The target is the Transglycosylase SLT domain-containing protein from Acidiphilium.

Target sequence: MALAGCLLASPASSASTAIASQPLPPPGSSATVSSTGRHIAACIEAAASTWHISPVVIVILLHVEGGSLGAVHPNANGTVDIGPMQINQIWLPTLARHWHATVPQTYAELENSFCANVIAGTWILHKAIKAAHGHLWRGVAYYHSHTRVFEGEYLRAVLAEARHLRAEMRAHESGAS

Starting minibinder sequence: PTLADLDALAAAFRAVPNPTSEQMLDFLAEGYLLALAVFFGTEDEDVQEGAFERVDALVAEVEEERRR

Backbone model:
């Protein structure tokens, strides 16, 4: 669980415009780590670096979404959300094309590979930020939903988690010296 | 964005006569967007806490308006 404490770098909210056409890295191309904590951190850092999004934002979304490896949550519209970042199945054909894989293979990767899920989810967030004309937090709201009711509720959860993670980071900095 | 931007948003909300439900939701969403921008724009704990307090106050004002 200490992932949040390890990844809270000072967010420089430099409004860097990430290139929308940047290729999606293939799943499993990162170095394999032997422990769960190092593996999780490496995957998040790789996704953050690839899409120029602070790793803190990715950590916050992982906590707010509440997903996990193997998690599949049905939606009212008949679709499912898959894995740690709760990626909606509508992305499967697009991701499959990028990964030169079948839709079932892509589903399995999103469900069972932390790195594949986080890299794909961060790419989707990158596209949402672009749709929000570079506005980070509006893009974060768009990652979840475009409806006003769900945008406000989601952003409240995001802010609460941000406050929680800052408090944990300060506690770790005090204890780590 | 600064804490003054959150104060201005709250003042703007109070200036809307008989706000609609959609307007109230818009003000809340903008409040959280501003609070996040302030929170992540500084390392100053007092400013970070001030952003949280201001958005909580806006929520309370919107809830009070809904009850009228």

Every structure and binding effect described here is a computed prediction, not a measurement.

Problem: Does the binder mutation Leu36→Thr reduce affinity for the target?

Solution: Yes, predicted affinity falls sharply. In the parent, here the starting design, Leu36 projects from helix 2 against the target's Trp137, Leu155, Val158 and Leu159. The mutant cannot be placed reliably, probably because threonine is too short and polar for this hydrophobic patch. Leucine stays.

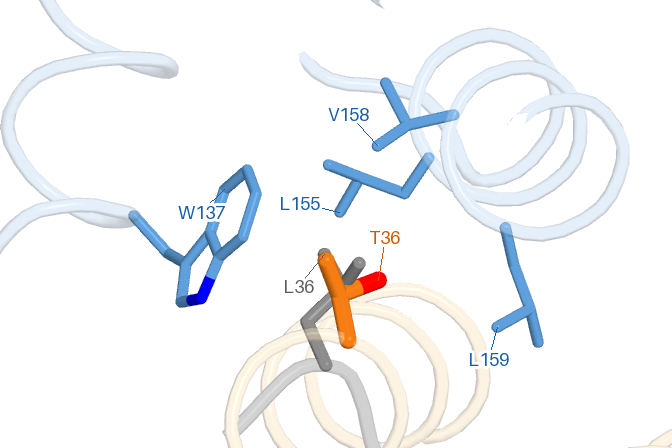
Leu36→Thr, with the old side chain gray, the new one orange, and target Trp137, Leu155, Val158 and Leu159 blue. Only one of the repeated predictions is pictured each time, with dashes for its possible hydrogen bonds; only those that persist from model to model count as bonds in the text.

Problem: Should I expect Leu33→Tyr to leave binding intact, or change it?

Solution: Expect a change for the worse. Leu33, on binder helix 2, rests against target Trp137, Arg138 and Leu155. Tyrosine keeps Trp137 and Arg138 but loses Leu155, suggesting that its long, flat ring fits less well than a compact aliphatic group. The parent stands.

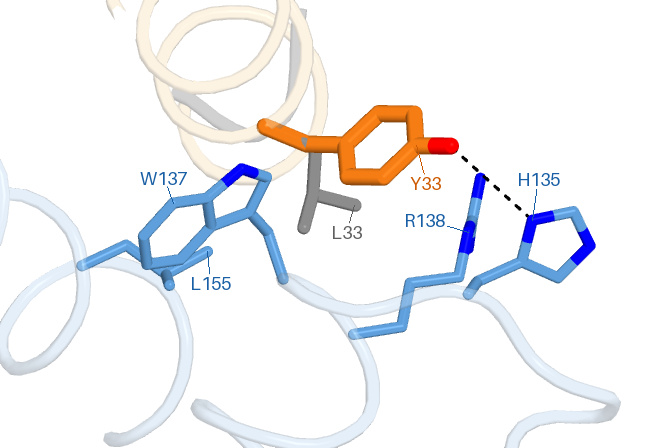
Leu33→Tyr beside target Trp137, Arg138 and Leu155.

Problem: Is Ala37→Arg harmful or helpful?

Solution: Harmful, according to the prediction. Ala37, on binder helix 2, only grazes target Trp137, and the mutant has no dependable bound structure. A long, charged side chain may be hard to accommodate beside that ring. Alanine is retained.

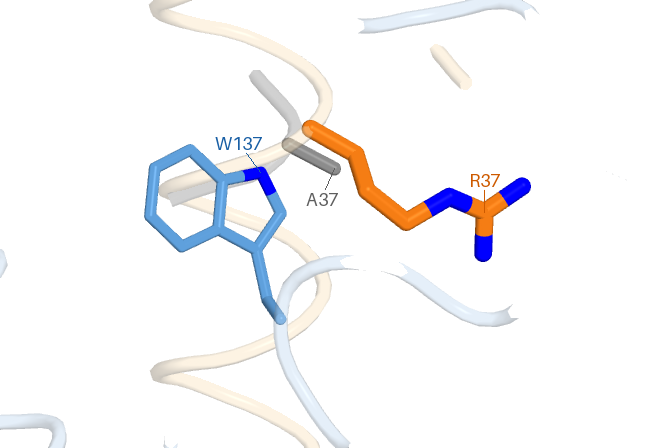
Ala37→Arg next to target Trp137.

Problem: State whether Glu43→Ile is favourable or unfavourable for binding.

Solution: Neither; it is predicted to be neutral. Glu43, in a binder loop, brushes target Arg166 and Arg170, while isoleucine brushes only Arg166. Such marginal contact may explain why the charge is dispensable. The mutation is not carried forward.

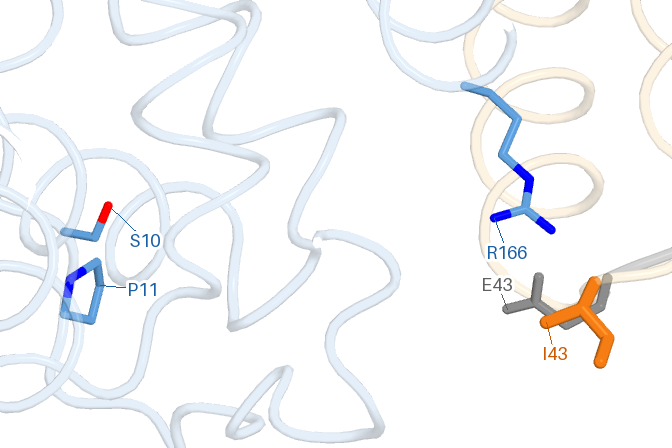
Glu43→Ile with target Ser10, Pro11 and Arg166.

Problem: Does binding survive Phe40→Tyr intact?

Solution: No, modelled binding weakens greatly. Phe40, on binder helix 2, nestles among target Val56, Ile60, Trp137 and Ala162. The mutant's placement is uncertain, but burying a hydroxyl among these nonpolar groups would plausibly cost hydrogen bonds to water without replacing them. Phenylalanine stays.

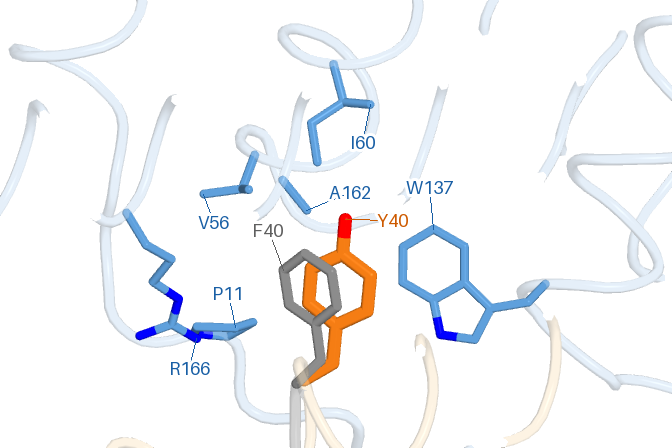
Phe40→Tyr, laid onto the parent's pose, with target Val56, Ile60, Trp137 and Ala162.

Problem: Characterise the effect of Leu25→Asp on binding to the target.

Solution: Strongly favourable: predicted binding improves greatly. Leu25, on binder helix 2, contacts target Val149. Aspartate keeps that contact and adds target Arg148, whose positive charge probably suits a carboxylate, although the modelled contact is packing rather than a salt bridge. The gain comes even though binder Phe40 loses contact with target Val56. This mutant becomes the parent.

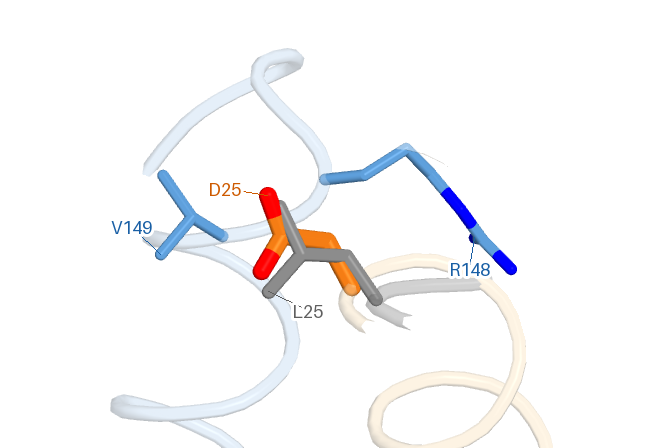
Leu25→Asp beside target Arg148 and Val149.

Problem: With Asp25 in place, does Leu33→Tyr reduce the binder's affinity?

Solution: Yes, computed affinity decreases again. As before, tyrosine holds target Trp137 and Arg138 but gives up leucine's contact with Leu155. The repeat suggests a local misfit that Asp25 does not relieve. The mutant is set aside.

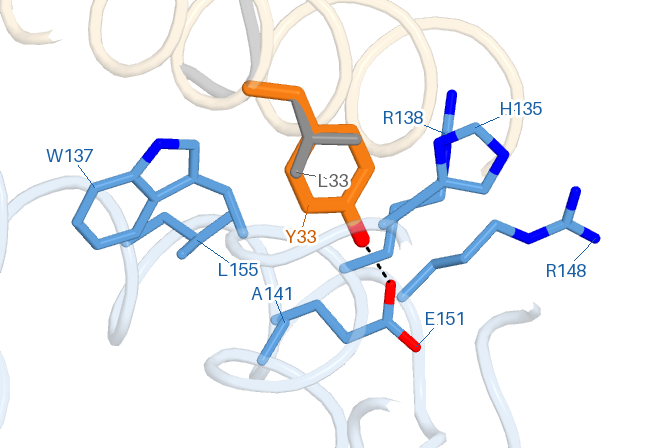
Leu33→Tyr among target Trp137, Arg138, Arg148 and Leu155.

Problem: Should I expect Leu36→Phe to preserve binding, or change it?

Solution: Expect it to become much worse. Leucine's fit against target Trp137, Leu155, Val158 and Leu159 gives way to an unreliable complex. Phenylalanine is hydrophobic too, so its bulk and shape are the likely trouble. The parent is unchanged.

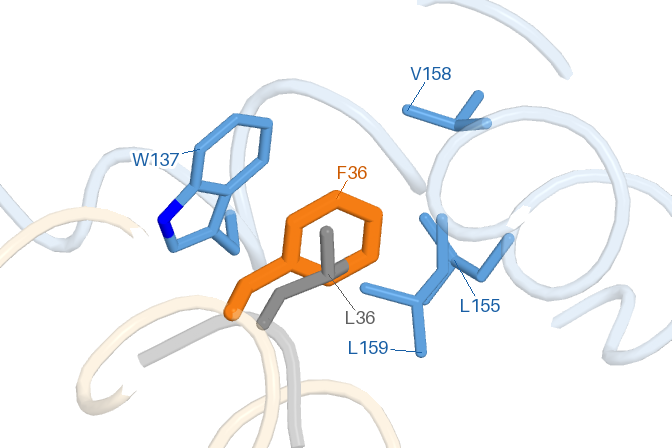
Leu36→Phe against target Trp137, Leu155, Val158 and Leu159.

Problem: Is Ala35→Tyr harmful or helpful?

Solution: Very harmful, the prediction suggests. Ala35, on binder helix 2, lies just within reach of target Leu159, and the mutant finds no convincing placement. Losing so light a contact hardly explains the drop; the large ring may crowd its neighbours. Alanine stays.

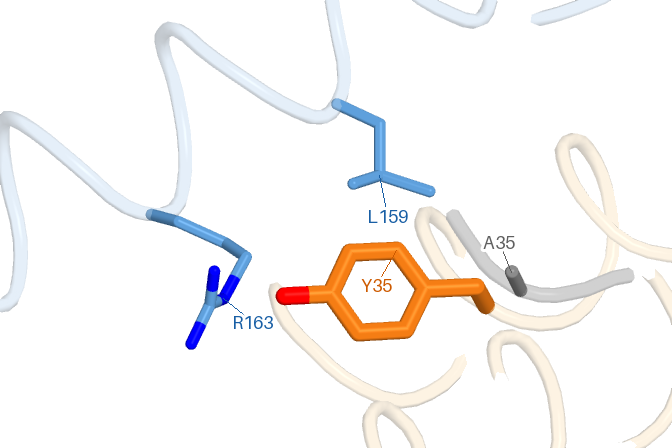
Ala35→Tyr near target Leu159 and Arg163.

Problem: State whether Phe39→Tyr is favourable or unfavourable for binding.

Solution: It is predicted to be strongly unfavourable. In the parent, Phe39 on helix 2 lies against target Leu159, Ala162, Arg163 and Arg166. Tyrosine retains only Leu159 and Arg163, perhaps because the ring must shift to make room for its hydroxyl or keep it hydrated. Phenylalanine is kept.

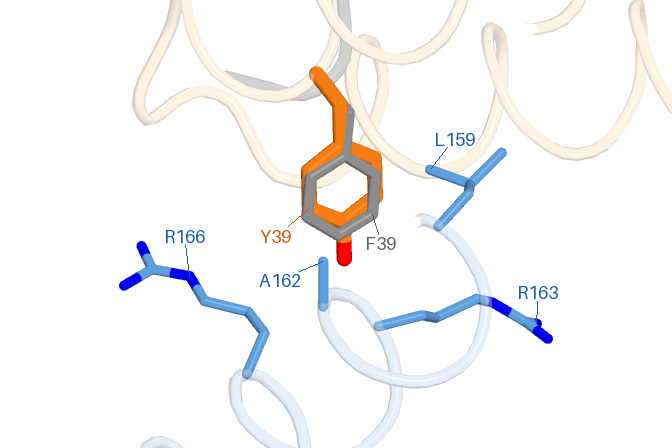
Phe39→Tyr with target Leu159, Ala162, Arg163 and Arg166.

Problem: Does binding survive Leu36→Pro intact?

Solution: No, predicted binding weakens severely, and no trustworthy pose remains. Proline probably cannot fill leucine's place against target Trp137, Leu155, Val158 and Leu159. It also lacks the backbone NH used in helical hydrogen bonding, so it may distort binder helix 2. The parent stands.

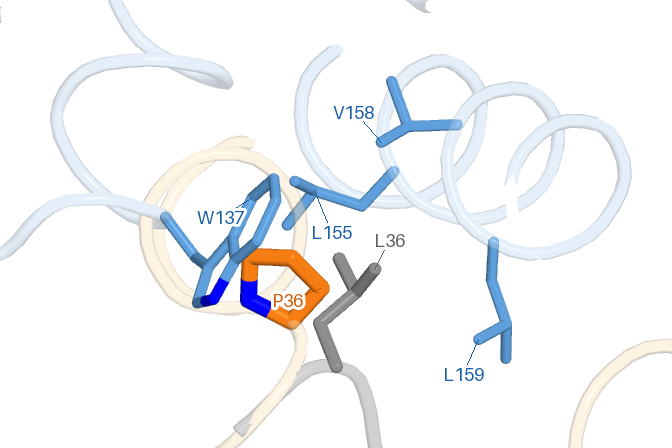
Leu36→Pro, laid onto the parent's pose, with target Trp137, Leu155, Val158 and Leu159.

Problem: Characterise the effect of Leu36→Tyr on binding.

Solution: Very unfavourable: computed binding suffers badly, and the mutant's position on the target is unresolved. Where leucine meets target Trp137, Leu155, Val158 and Leu159, tyrosine brings both bulk and polarity. Together with threonine, phenylalanine and proline, it points to a site selective for leucine's size, shape and hydrophobicity. Leucine remains.

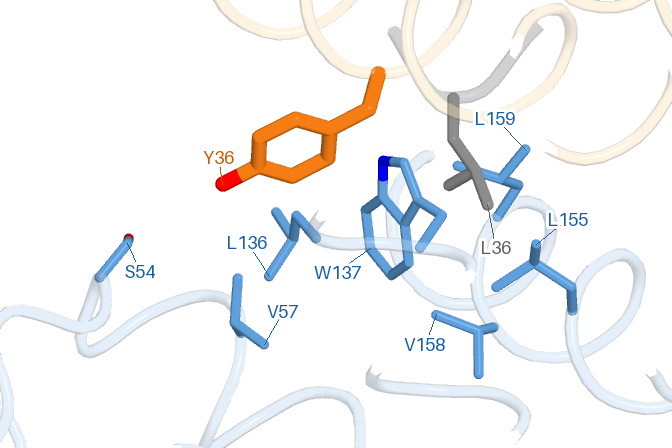
Leu36→Tyr among target Leu136, Trp137, Leu155, Val158 and Leu159.

Problem: Does Leu33→Ile reduce the binder's affinity for the target?

Solution: No, predicted affinity increases. Both isomers contact target Trp137, Arg138 and Leu155 from helix 2, so the contacts alone do not explain the gain. Isoleucine branches closer to the backbone and may fill the space more snugly while, unlike tyrosine, still reaching Leu155. This mutant, which also carries Asp25, becomes the parent.

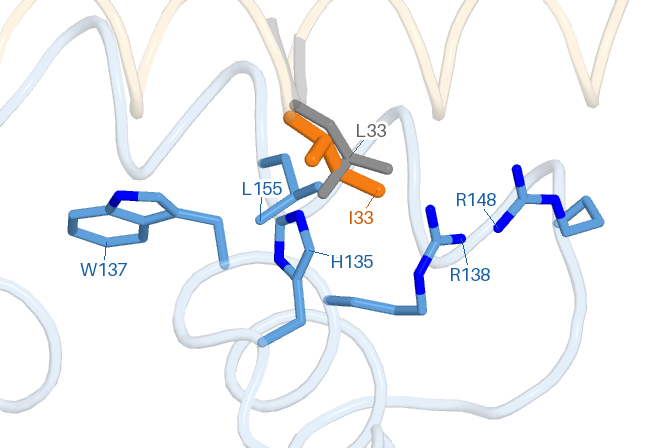
Leu33→Ile beside target Trp137, Arg138 and Leu155.

Problem: Should I expect Phe52→Val to leave binding intact, or change it?

Solution: Expect a change for the better. Phe52, on binder helix 3, leans on target Leu159 and Arg163, and valine does the same. Unchanged partners leave the cause open, though a smaller hydrophobic group may let the helix settle more easily. Val52 joins Asp25 and Ile33 in the parent.

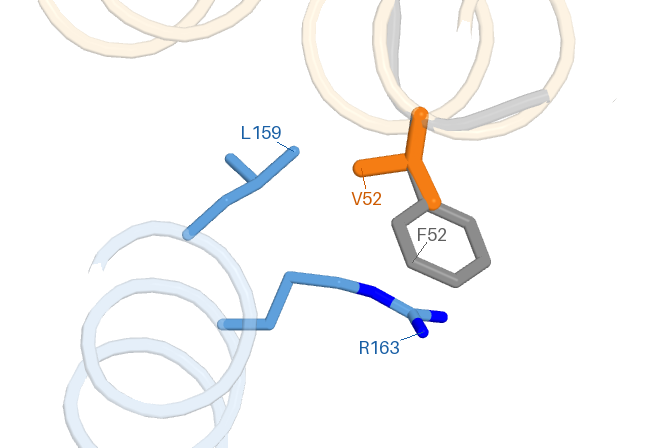
Phe52→Val, with the old binder laid onto the new pose, beside target Leu159 and Arg163.

Problem: Is Ile33→Pro harmful or helpful?

Solution: Harmful, as modelled. Proline keeps isoleucine's contacts with target Arg138 and Leu155 but loses Trp137. Nearby, target Arg148 now touches binder Ala29 instead of Asp25. Poorer packing and a disturbance of helix 2 could both contribute. Isoleucine stays.

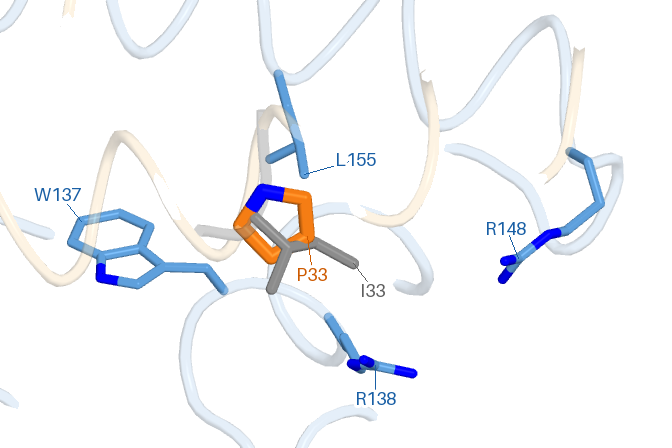
Ile33→Pro with target Trp137, Arg138, Arg148 and Leu155.

Problem: State whether Glu49→Asp is favourable or unfavourable for binding.

Solution: Neither; predicted binding is about the same. Glu49, on binder helix 3, forms a salt bridge with target Arg163, whereas the shorter aspartate pairs with target Arg166. Binder Glu45 also gains contact with Arg166, and binder Gln48 moves its hydrogen bond there from target Arg170. These arginines seem to offer comparable alternative partners. The parent keeps Glu49.

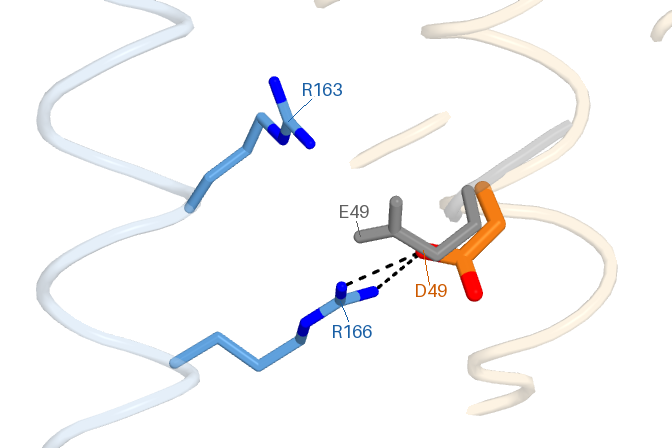
Glu49→Asp near target Arg163 and Arg166.

The highest-ranked design in the series carries Leu25→Asp + Leu33→Ile + Phe52→Val and is predicted to bind far better than the starting design.

Its sequence: PTLADLDALAAAFRAVPNPTSEQMDDFLAEGYILALAVFFGTEDEDVQEGAVERVDALVAEVEEERRR

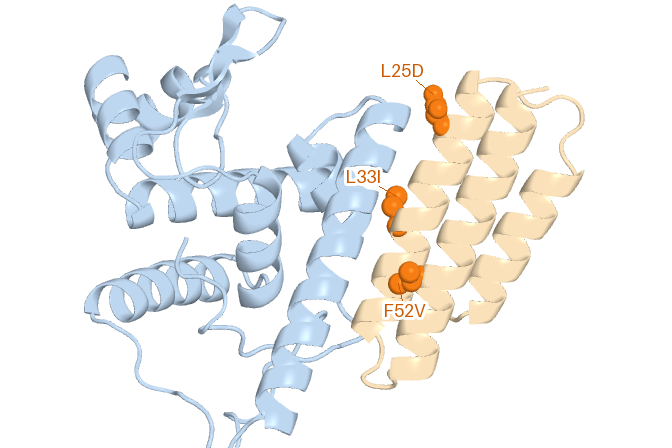
The whole final complex, with the target pale blue, the binder pale orange, and side chains that differ from the start as orange spheres.

Against this target, the predictions favour a closely fitted hydrophobic centre flanked by acidic residues. Binder helix 2 carries that centre. Leu36 suits the patch formed by target Trp137, Leu155, Val158 and Leu159, while position 33 does best with isoleucine, touching both Trp137 and Leu155. Binder Phe39 and Phe40, both contacting target Ala162, fare far better as plain rings than as tyrosines. Binder Tyr32 also lies along target Gly152, Leu155, Arg156 and Leu159, though no mutant tests it. On helix 3, valine is preferred to phenylalanine at position 52.

Around this centre, the target presents arginines. Aspartate is strongly favoured over leucine at binder position 25, beside target Arg148. In the final model, binder Asp26 and Glu30 form salt bridges with that arginine, and Glu30 also pairs with target Arg138. At the other end, binder Glu45 and Glu49 pair with target Arg170 and Arg163, respectively. This edge appears tolerant, since either acid serves at position 49 and isoleucine can replace Glu43.

The predictions argue against polar or aromatic replacements for binder Leu36, tyrosine at 33, 39 or 40, large side chains in place of Ala35 or Ala37, and proline at the helical positions 33 and 36.